# Side-chain requirements of a minibinder for a Streptomyces RNA pyrophosphohydrolase

The chosen site on this Streptomyces RNA pyrophosphohydrolase posed a problem of mixed chemistry. Valine and methionine side chains on its strands lay among polar loops and charges of both signs, so a binder had to cover nonpolar surface while accommodating acids, bases and hydroxyl groups nearby. All structures and binding effects described here were computed, and none was measured.

Target sequence: MTDLLPTAEWLASLPQVVAVGAMLVTDEDGLMLLVKANYGSATWQFPGGMLDLGEYPTVCAERELAEETGLTCQAAGLLAVMWHIPKESTGGRAVVQFLFDGGRVPASTSVRLQTSELSEARWVRMAEAMTLLDAKRGAWLEAALAAQRGESVRLVAR

Starting binder sequence: MWEEVNAILKKYLGEKEDKLILQMIMELWEKRGGGGVTDQDVRDHVSIFSEPDADDVVEEVMAVLR

Folding the sequences together gives this model.
């Protein structure tokens, strides 16, 4: 007992990872759902966000999709992982982002946008997605589509 | 000081992300004895969630932290 750290102190000494769950939703025409932030440079992203305490990544991706777009899609499988490489300046903390397959929805499916944080939702083809997404999210999408075609799930490290 | 940094981060990052990045920068500041946070340090933090905003955030945050 004298060699044990207090539980909180010991937990704080472990490597820390912040996790994000995100969803790739496609429609029956093969278009993919992206959302646009209403803050900063108004970046385009997949629907998603940080895990709540105790939440599984699939549950997070489903919850965030519903909150941001009103869509209730189940996470069917992992397509790709994006890993932000930890640095000393960030305390050695990693950020891991899971992109799950949200399956297909009917063409012309309506989105109920969370306007407190988002300005737009758009169904896009691959070519447009690659123009809207930043380089790391573009690489993440490429890995996800490869996984949909039956290739291995990739870890994209940036 | 930290209210100003918070306002800047809120302008560029999502609601949970802004708080996370703020806390991480504050932690780094404290670890370095109440200073010593550089342009690259701030860039490292912001680029976790937004590479396109990194230059602007670095400029605005470092104007406060200097």
């Amino acid at each position: 007992m004298t060699d044990l750290l207090p539980t909180a102190e010991w937990l704080a000494s472990l490597p820390q990872v912040v996790a994000v769950g995100a969803m790739l939703v496609t429609d029956e025409d093969g278009l993919m759902l992206l959302v646009k932030a209403n803050y900063g440079s108004a970046t385009w992203q997949f629907p998603g966000g940080m895990l709540d305490l105790g939440e599984y990544p699939t549950v997070c991706a489903e919850r965030e999709l519903a909150e941001e777009t009103g869509l209730t899609c189940q996470a069917a499988g992992l397509l790709a992982v994006m890993w932000h490489i930890p640095k000393e300046s960030t305390g050695g903390r990693a950020v891991v982002q899971f992109l799950f397959d949200g399956g297909r929805v009917p063409a012309s499916t309506s989105v109920r946008l969370q306007t407190s944080e988002l300005s737009e939702a758009r169904w896009v083809r691959m070519a447009e997605a690659m123009t809207l997404l930043d380089a790391k999210r573009g690489a993440w999408l490429e890995a996800a589509l490869a996984a949909q075609r039956g290739e291995s799930v990739r870890l994209v490290a940036r | 000081m930290w209210e100003e940094v918070n306002a800047i981060l809120k302008k560029y990052l999502g609601e949970k992300e802004d708080k996370l990045i703020l806390q991480m920068i504050m932690e780094l500041w404290e670890k370095r004895g109440g200073g010593g946070v550089t342009d690259q340090d701030v860039r490292d933090h912001v680029s976790i969630f937004s590479e396109p905003d990194a230059d602007d955030v670095v400029e605005e945050v470092m104007a406060v932290l200097r």

The starting binder was a helical protein of 66 residues. Its second and third helices faced the target's Val18, Met50 and Val95 and the loop around Ser89, while its first and fourth met the loop containing Gly40. Each variant was made from, and compared with, the best design so far, called the working design.

## 1. Asp44Asn

Asp44Asn was predicted to diminish binding. In the binder's third helix, Asp44 had formed a salt bridge with the target's Lys87 and a hydrogen bond with Ser89. The variant could not be placed reliably on the target. Since asparagine keeps the size of aspartate but lacks its charge, the charge probably mattered.

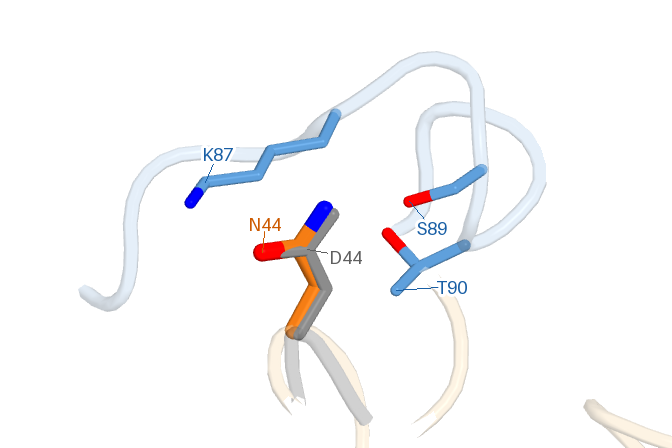
Asp44Asn laid onto the earlier pose near Lys87, Ser89 and Thr90, with the old side chain gray, the new one orange and target residues blue. Dashes in these pictures mark polar contacts in a single prediction; the description keeps to bonds found in a majority of the models.

## 2. Lys11Arg/Pro52Ile

The calculation strongly disfavored Lys11Arg/Pro52Ile. Lys11, in the first helix, had made a backbone-to-backbone hydrogen bond with the target's Gly40, and Pro52, in the fourth, had rested against Thr43. No dependable binding geometry emerged. Losing proline's rigidity may have unsettled the fourth helix, but the two mutations could not be separated.

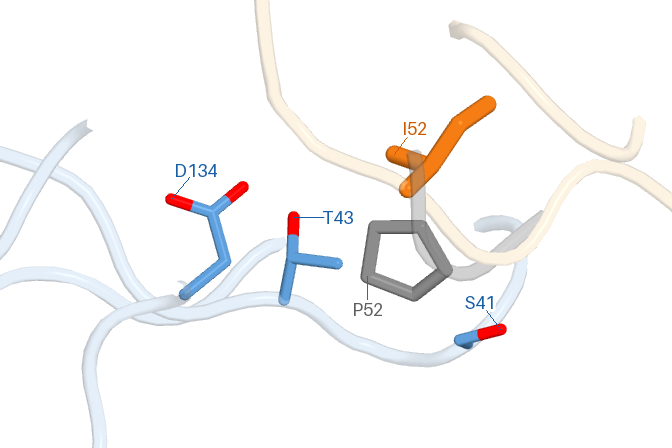
Pro52Ile laid onto the earlier pose near the target's Ser41, Thr43 and Asp134.

## 3. Ser50Asn

Ser50Asn made the binder more likely to bind, by the model, and was carried forward. The residue lay in the loop between the third and fourth helices and only grazed the target's Thr43, both before and after. The contacts did not explain the gain.

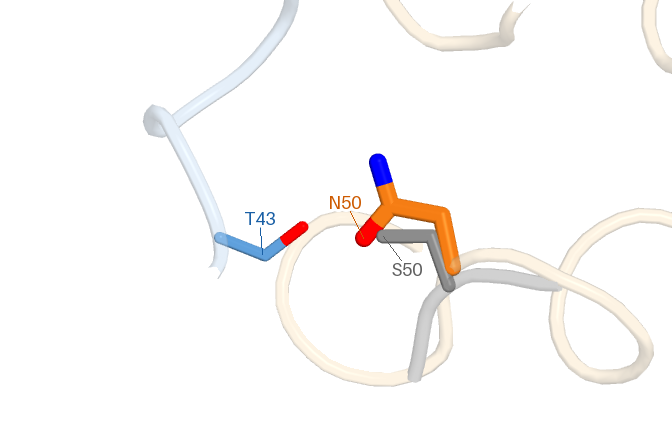
Ser50Asn beside the target's Thr43.

## 4. Lys16Leu/Met24Phe

Predicted binding declined with Lys16Leu/Met24Phe, both in the second helix. Lys16 had lain against the target's Met50 and paired with Asp52, despite the like charge of Arg63 nearby. Leucine kept only the Met50 contact. Phe24 still touched the target's Arg93 but lacked methionine's contact with Thr90. Either loss might have outweighed a new backbone hydrogen bond between binder Glu15 and target Glu117.

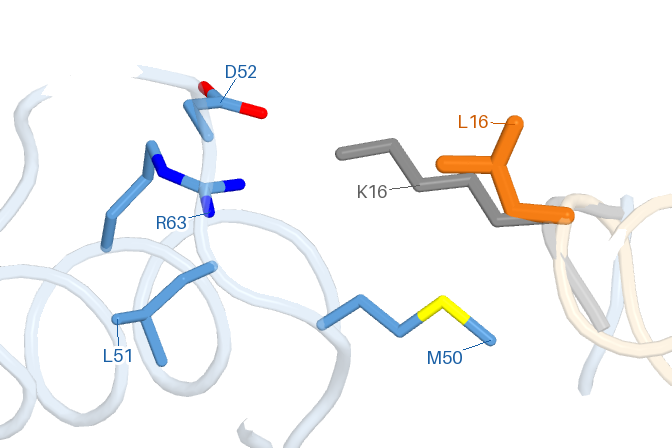
Lys16Leu among the target's Met50, Leu51, Asp52 and Arg63.

## 5. Glu27Asp/Phe49Gln

With Glu27Asp/Phe49Gln, the model found binding much less likely and gave no reliable complex. Glu27, in the second helix, had formed a salt bridge with the target's Arg93, while Phe49, in the third, had covered Met50 and Val95. A shorter acid might fall short of its partner, and a polar amide would suit nonpolar surface poorly. Either could have been responsible.

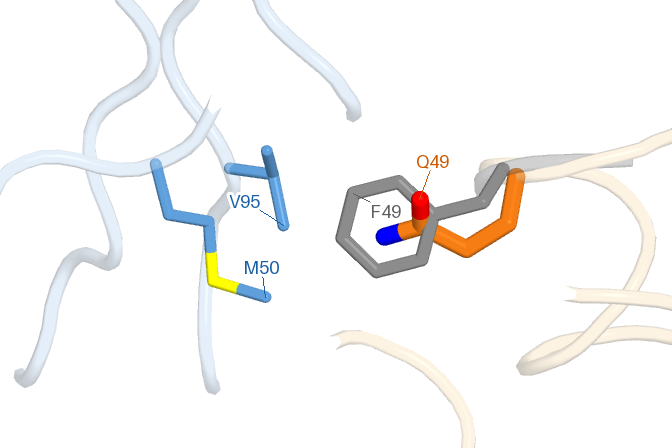
Phe49Gln laid onto the earlier pose near the target's Met50 and Val95.

## 6. His45Val

His45Val was predicted to boost binding and joined Ser50Asn in the working design. In the third helix, histidine had touched the target's Thr90 and hydrogen-bonded to the backbone of Ser89. Valine gave up that bond but nestled against both residues, and binder Leu28 gained contact with target Glu88. A compact nonpolar group apparently fitted this loop better than the polar ring.

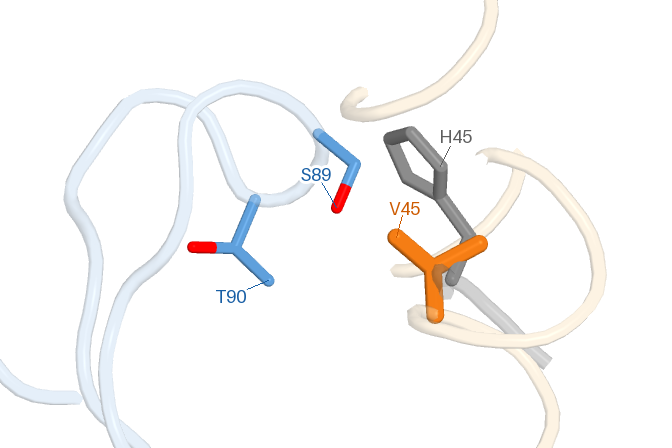
His45Val beside the target's Ser89 and Thr90.

## 7. Phe49Trp

Phe49Trp left predicted binding essentially unchanged and was not retained. Tryptophan preserved phenylalanine's contacts with the target's Met50 and Val95, along with the backbone hydrogen bond to Arg137, and also reached Val20. The patch evidently had room for a larger ring, though the added contact brought no clear benefit.

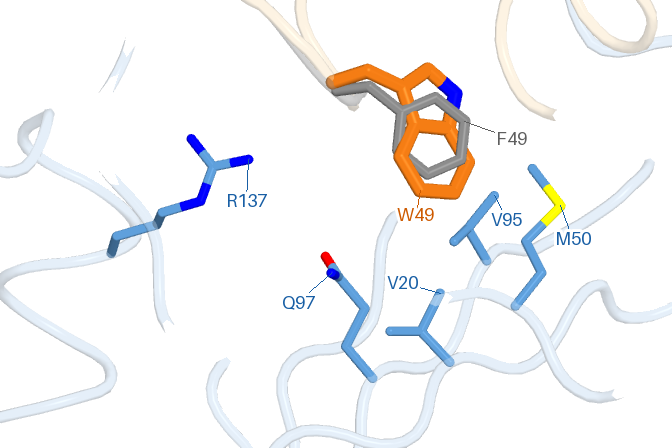
Phe49Trp among the target's Val20, Met50, Val95, Gln97 and Arg137.

## 8. Pro52Asp/Asp53Lys

Pro52Asp/Asp53Lys, in the fourth helix, was heavily disfavored by the calculation. Proline had rested against the target's Thr43 and Asp134, whereas aspartate brought a like charge close to Asp134. Asp53 had touched Gly40 and hydrogen-bonded to the backbone and side chain of the target's Ser41, but lysine merely leaned on Ser41. Binder Tyr12 also lost contact with Gly40. Repulsion and lost hydrogen bonds were both plausible causes.

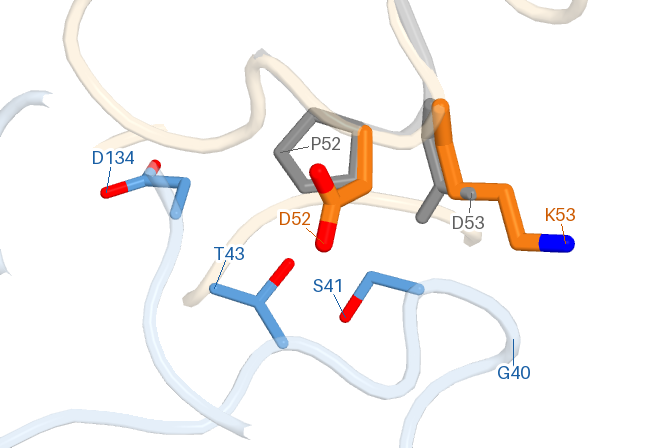
Pro52Asp/Asp53Lys near the target's Gly40, Ser41, Thr43 and Asp134.

## 9. Ile48Ser

Ile48Ser was predicted to diminish binding sharply. From the third helix, isoleucine had pressed against His84 and Val95 on the target's strands, and with serine the binder's placement became uncertain. A small hydroxyl-bearing side chain presumably left this surface uncovered. As a lone mutation, it gave direct evidence that Ile48 helped anchor the modelled complex.

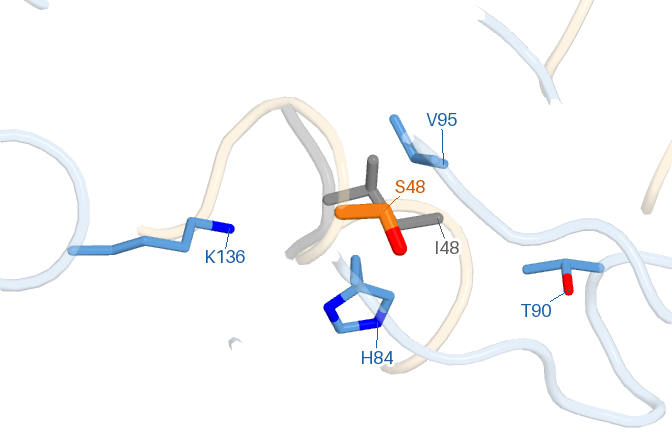
Ile48Ser near the target's His84, Thr90, Val95 and Lys136.

## 10. Leu20Tyr

By the model, Leu20Tyr was less likely to bind. In the second helix, leucine had sat against the target's Val18 and Met50. Tyrosine kept these contacts, reached Arg93 and Val95, and hydrogen-bonded to the backbone of Ala94. Elsewhere, binder Asp44 settled against Ser89, while Leu28 parted from Glu88. The bulkier ring may have shifted the helix, so that more contact did not mean a better fit.

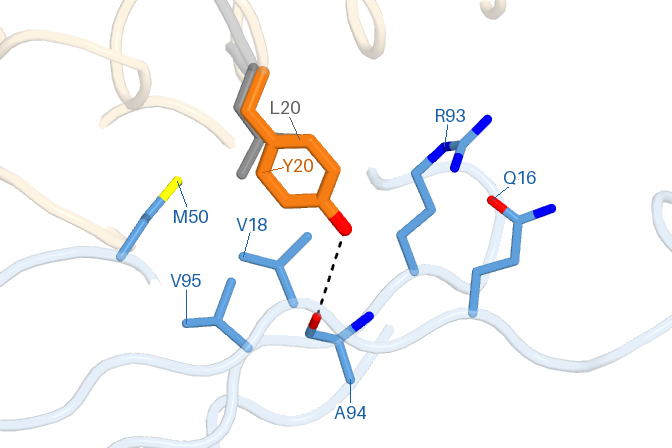
Leu20Tyr among the target's Val18, Met50, Arg93, Ala94 and Val95.

## 11. Glu15Arg/Asp18Thr

The calculation favored Glu15Arg/Asp18Thr, and both second-helix mutations entered the working design. Glu15 had placed a negative charge near the target's Glu117, and arginine turned that repulsion into a salt bridge. Position 18 made no persistent target contact in either form, and binder Tyr12 lost contact with Gly40. The charge reversal offered the readier explanation, although a contribution from Thr18 could not be excluded.

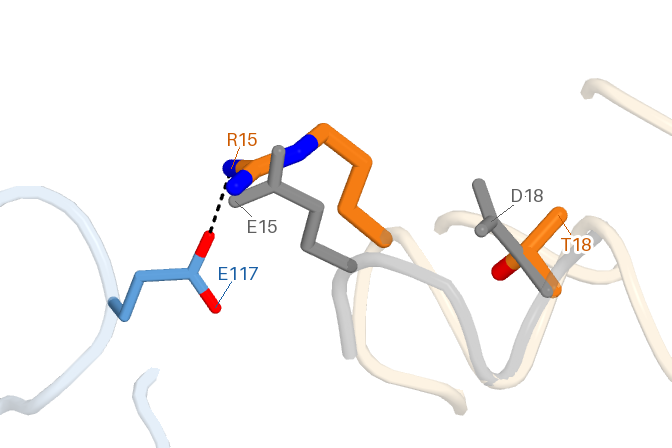
Glu15Arg/Asp18Thr with the target's Glu117.

## 12. Phe49Trp

Tested again in the updated working design, Phe49Trp was neither favored nor disfavored. Tryptophan once more added the target's Val20 to the Met50 and Val95 contacts and kept the backbone bond to Arg137. The repeat supported tolerance for either ring, and phenylalanine stayed.

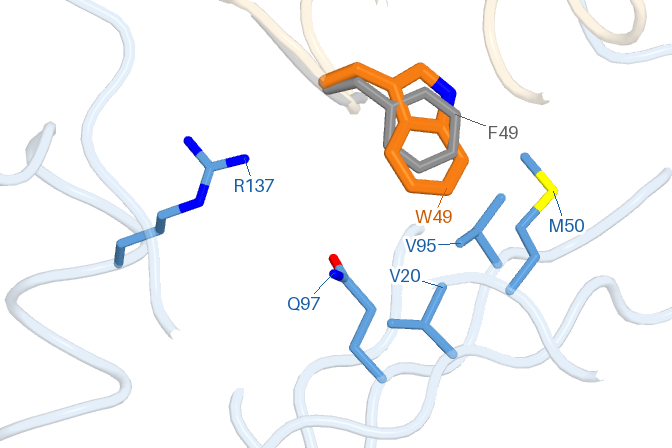
Phe49Trp with the target's Val20, Met50, Val95, Gln97 and Arg137.

## 13. Ser47Glu

Ser47Glu had little effect on predicted binding and was set aside. Both residues made a backbone hydrogen bond from the third helix to the target's Lys136, and glutamate formed no salt bridge with it. A contact made through the backbone would be expected to tolerate such an exchange.

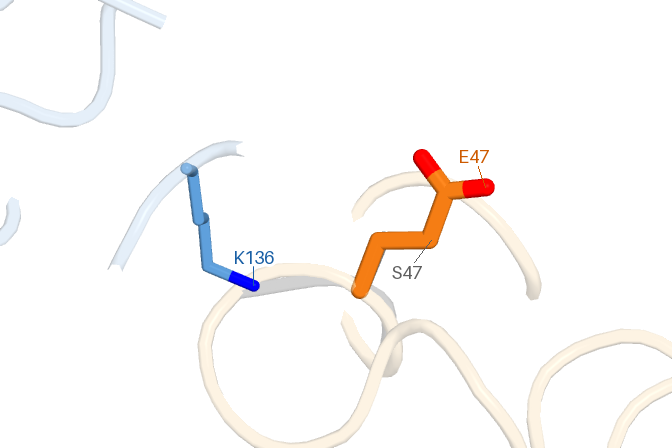
Ser47Glu beside the target's Lys136.

## 14. Lys16Trp

Lys16Trp was disfavored by the calculation. Like leucine earlier, tryptophan kept the contact with the target's Met50 but could not pair with Asp52. Binder Glu17 also left Met50, although Tyr12 and Pro52 regained contact with Gly40 and Thr43, respectively. Both replacements suggested that lysine's salt bridge was worth more than relief from its repulsion with Arg63.

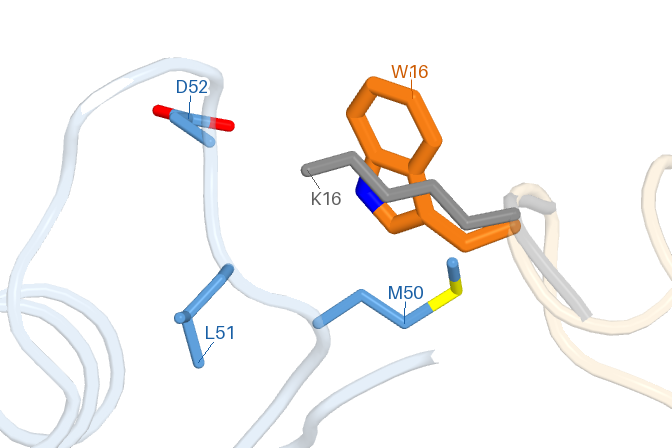
Lys16Trp near the target's Met50, Leu51 and Asp52.

## 15. Ile21Val

The model judged Ile21Val about as likely to bind as the working design, which kept isoleucine. Neither side chain at this second-helix position engaged the target consistently. Binder Asp44 gained contact with the target's Ser89, to no evident effect.

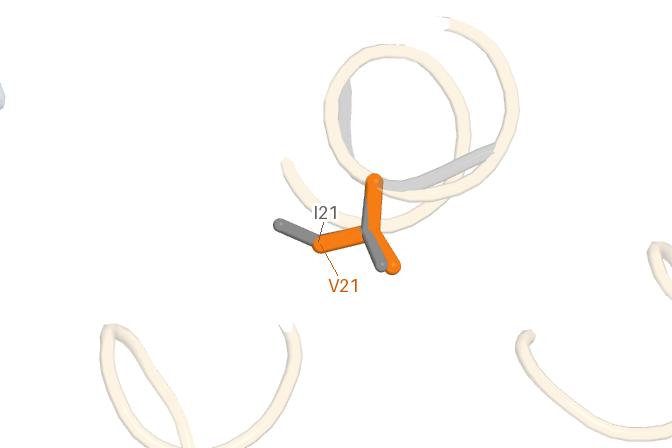
Ile21Val, with no target residue close enough to be drawn.

## 16. Glu4Lys

Predicted binding held level with Glu4Lys, which was not adopted. This first-helix position had no lasting contact with the target as either an acid or a base, which probably explained why reversing its charge mattered so little.

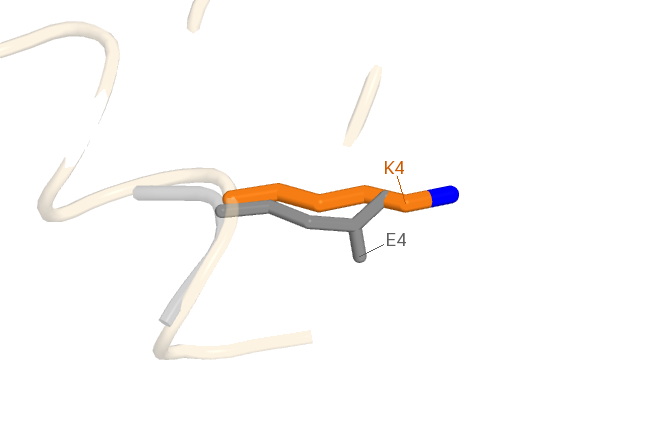
Glu4Lys, with no target residue within drawing range.

## 17. Lys10Arg

Lys10Arg made no appreciable difference in the calculation, so lysine remained. In the first helix, lysine had only brushed the target's Tyr39, whereas arginine formed a salt bridge with Glu117. That acid already had a partner in binder Arg15, and another may have had little to add.

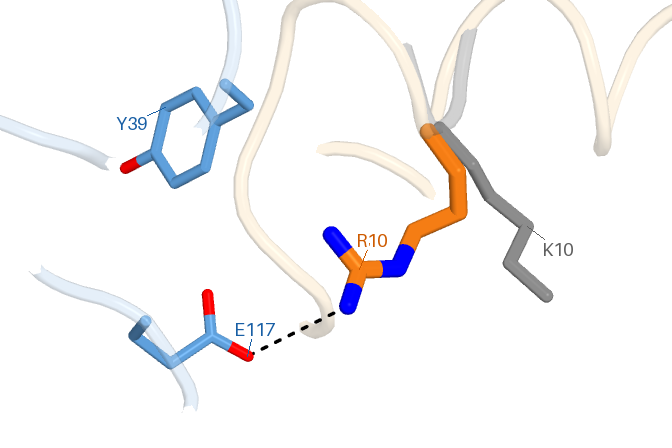
Lys10Arg near the target's Tyr39 and Glu117.

## 18. Arg15Asn

Arg15Asn was predicted neither to boost nor to diminish binding, and arginine was kept. Asparagine lost the salt bridge and made only glancing contact with the target's Glu117. The earlier gain from Glu15Arg/Asp18Thr therefore probably owed less to that bridge than to removal of the repelling acid, or to Thr18.

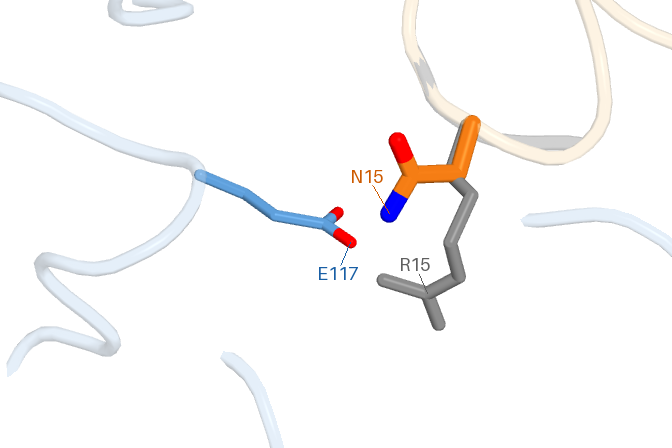
Arg15Asn beside the target's Glu117.

## The final design

The best design overall carried Glu15Arg/Asp18Thr/His45Val/Ser50Asn. It was strongly favored over the starting binder by the calculation, and its interface was modelled with confidence.

Final binder sequence: MWEEVNAILKKYLGRKETKLILQMIMELWEKRGGGGVTDQDVRDVVSIFNEPDADDVVEEVMAVLR

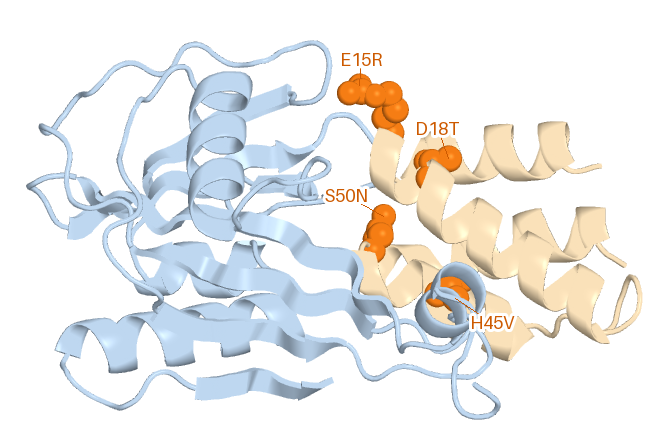
The final complex, with the target pale blue, the binder pale orange and side chains that differ from the start shown as orange spheres.

## What the target wanted from a binder

The predictions favored a nonpolar center fitted to the target's strands: binder Leu20 against Val18 and Met50, Ile48 against His84 and Val95, and either phenylalanine or tryptophan at position 49 over Met50 and Val95. Compact Val45 suited the target's Ser89 and Thr90. A small polar residue at binder position 48 was strongly disfavored, and tyrosine at position 20 also fared worse.

Around this center, the predictions favored matched charges, with binder Asp44 facing the target's Lys87 and binder Lys16 facing its Asp52. Neutral replacements tried at either position did worse. Near the target's Glu117, avoiding an acid at binder position 15 appeared more useful than adding salt bridges. Binder Met24, Glu27, Pro52 and Asp53 seemed worth preserving, although each was changed only alongside another mutation, and the benefit of Asn50 remained unexplained. Throughout, the calculation gave no consistent reward for larger side chains or extra contacts alone.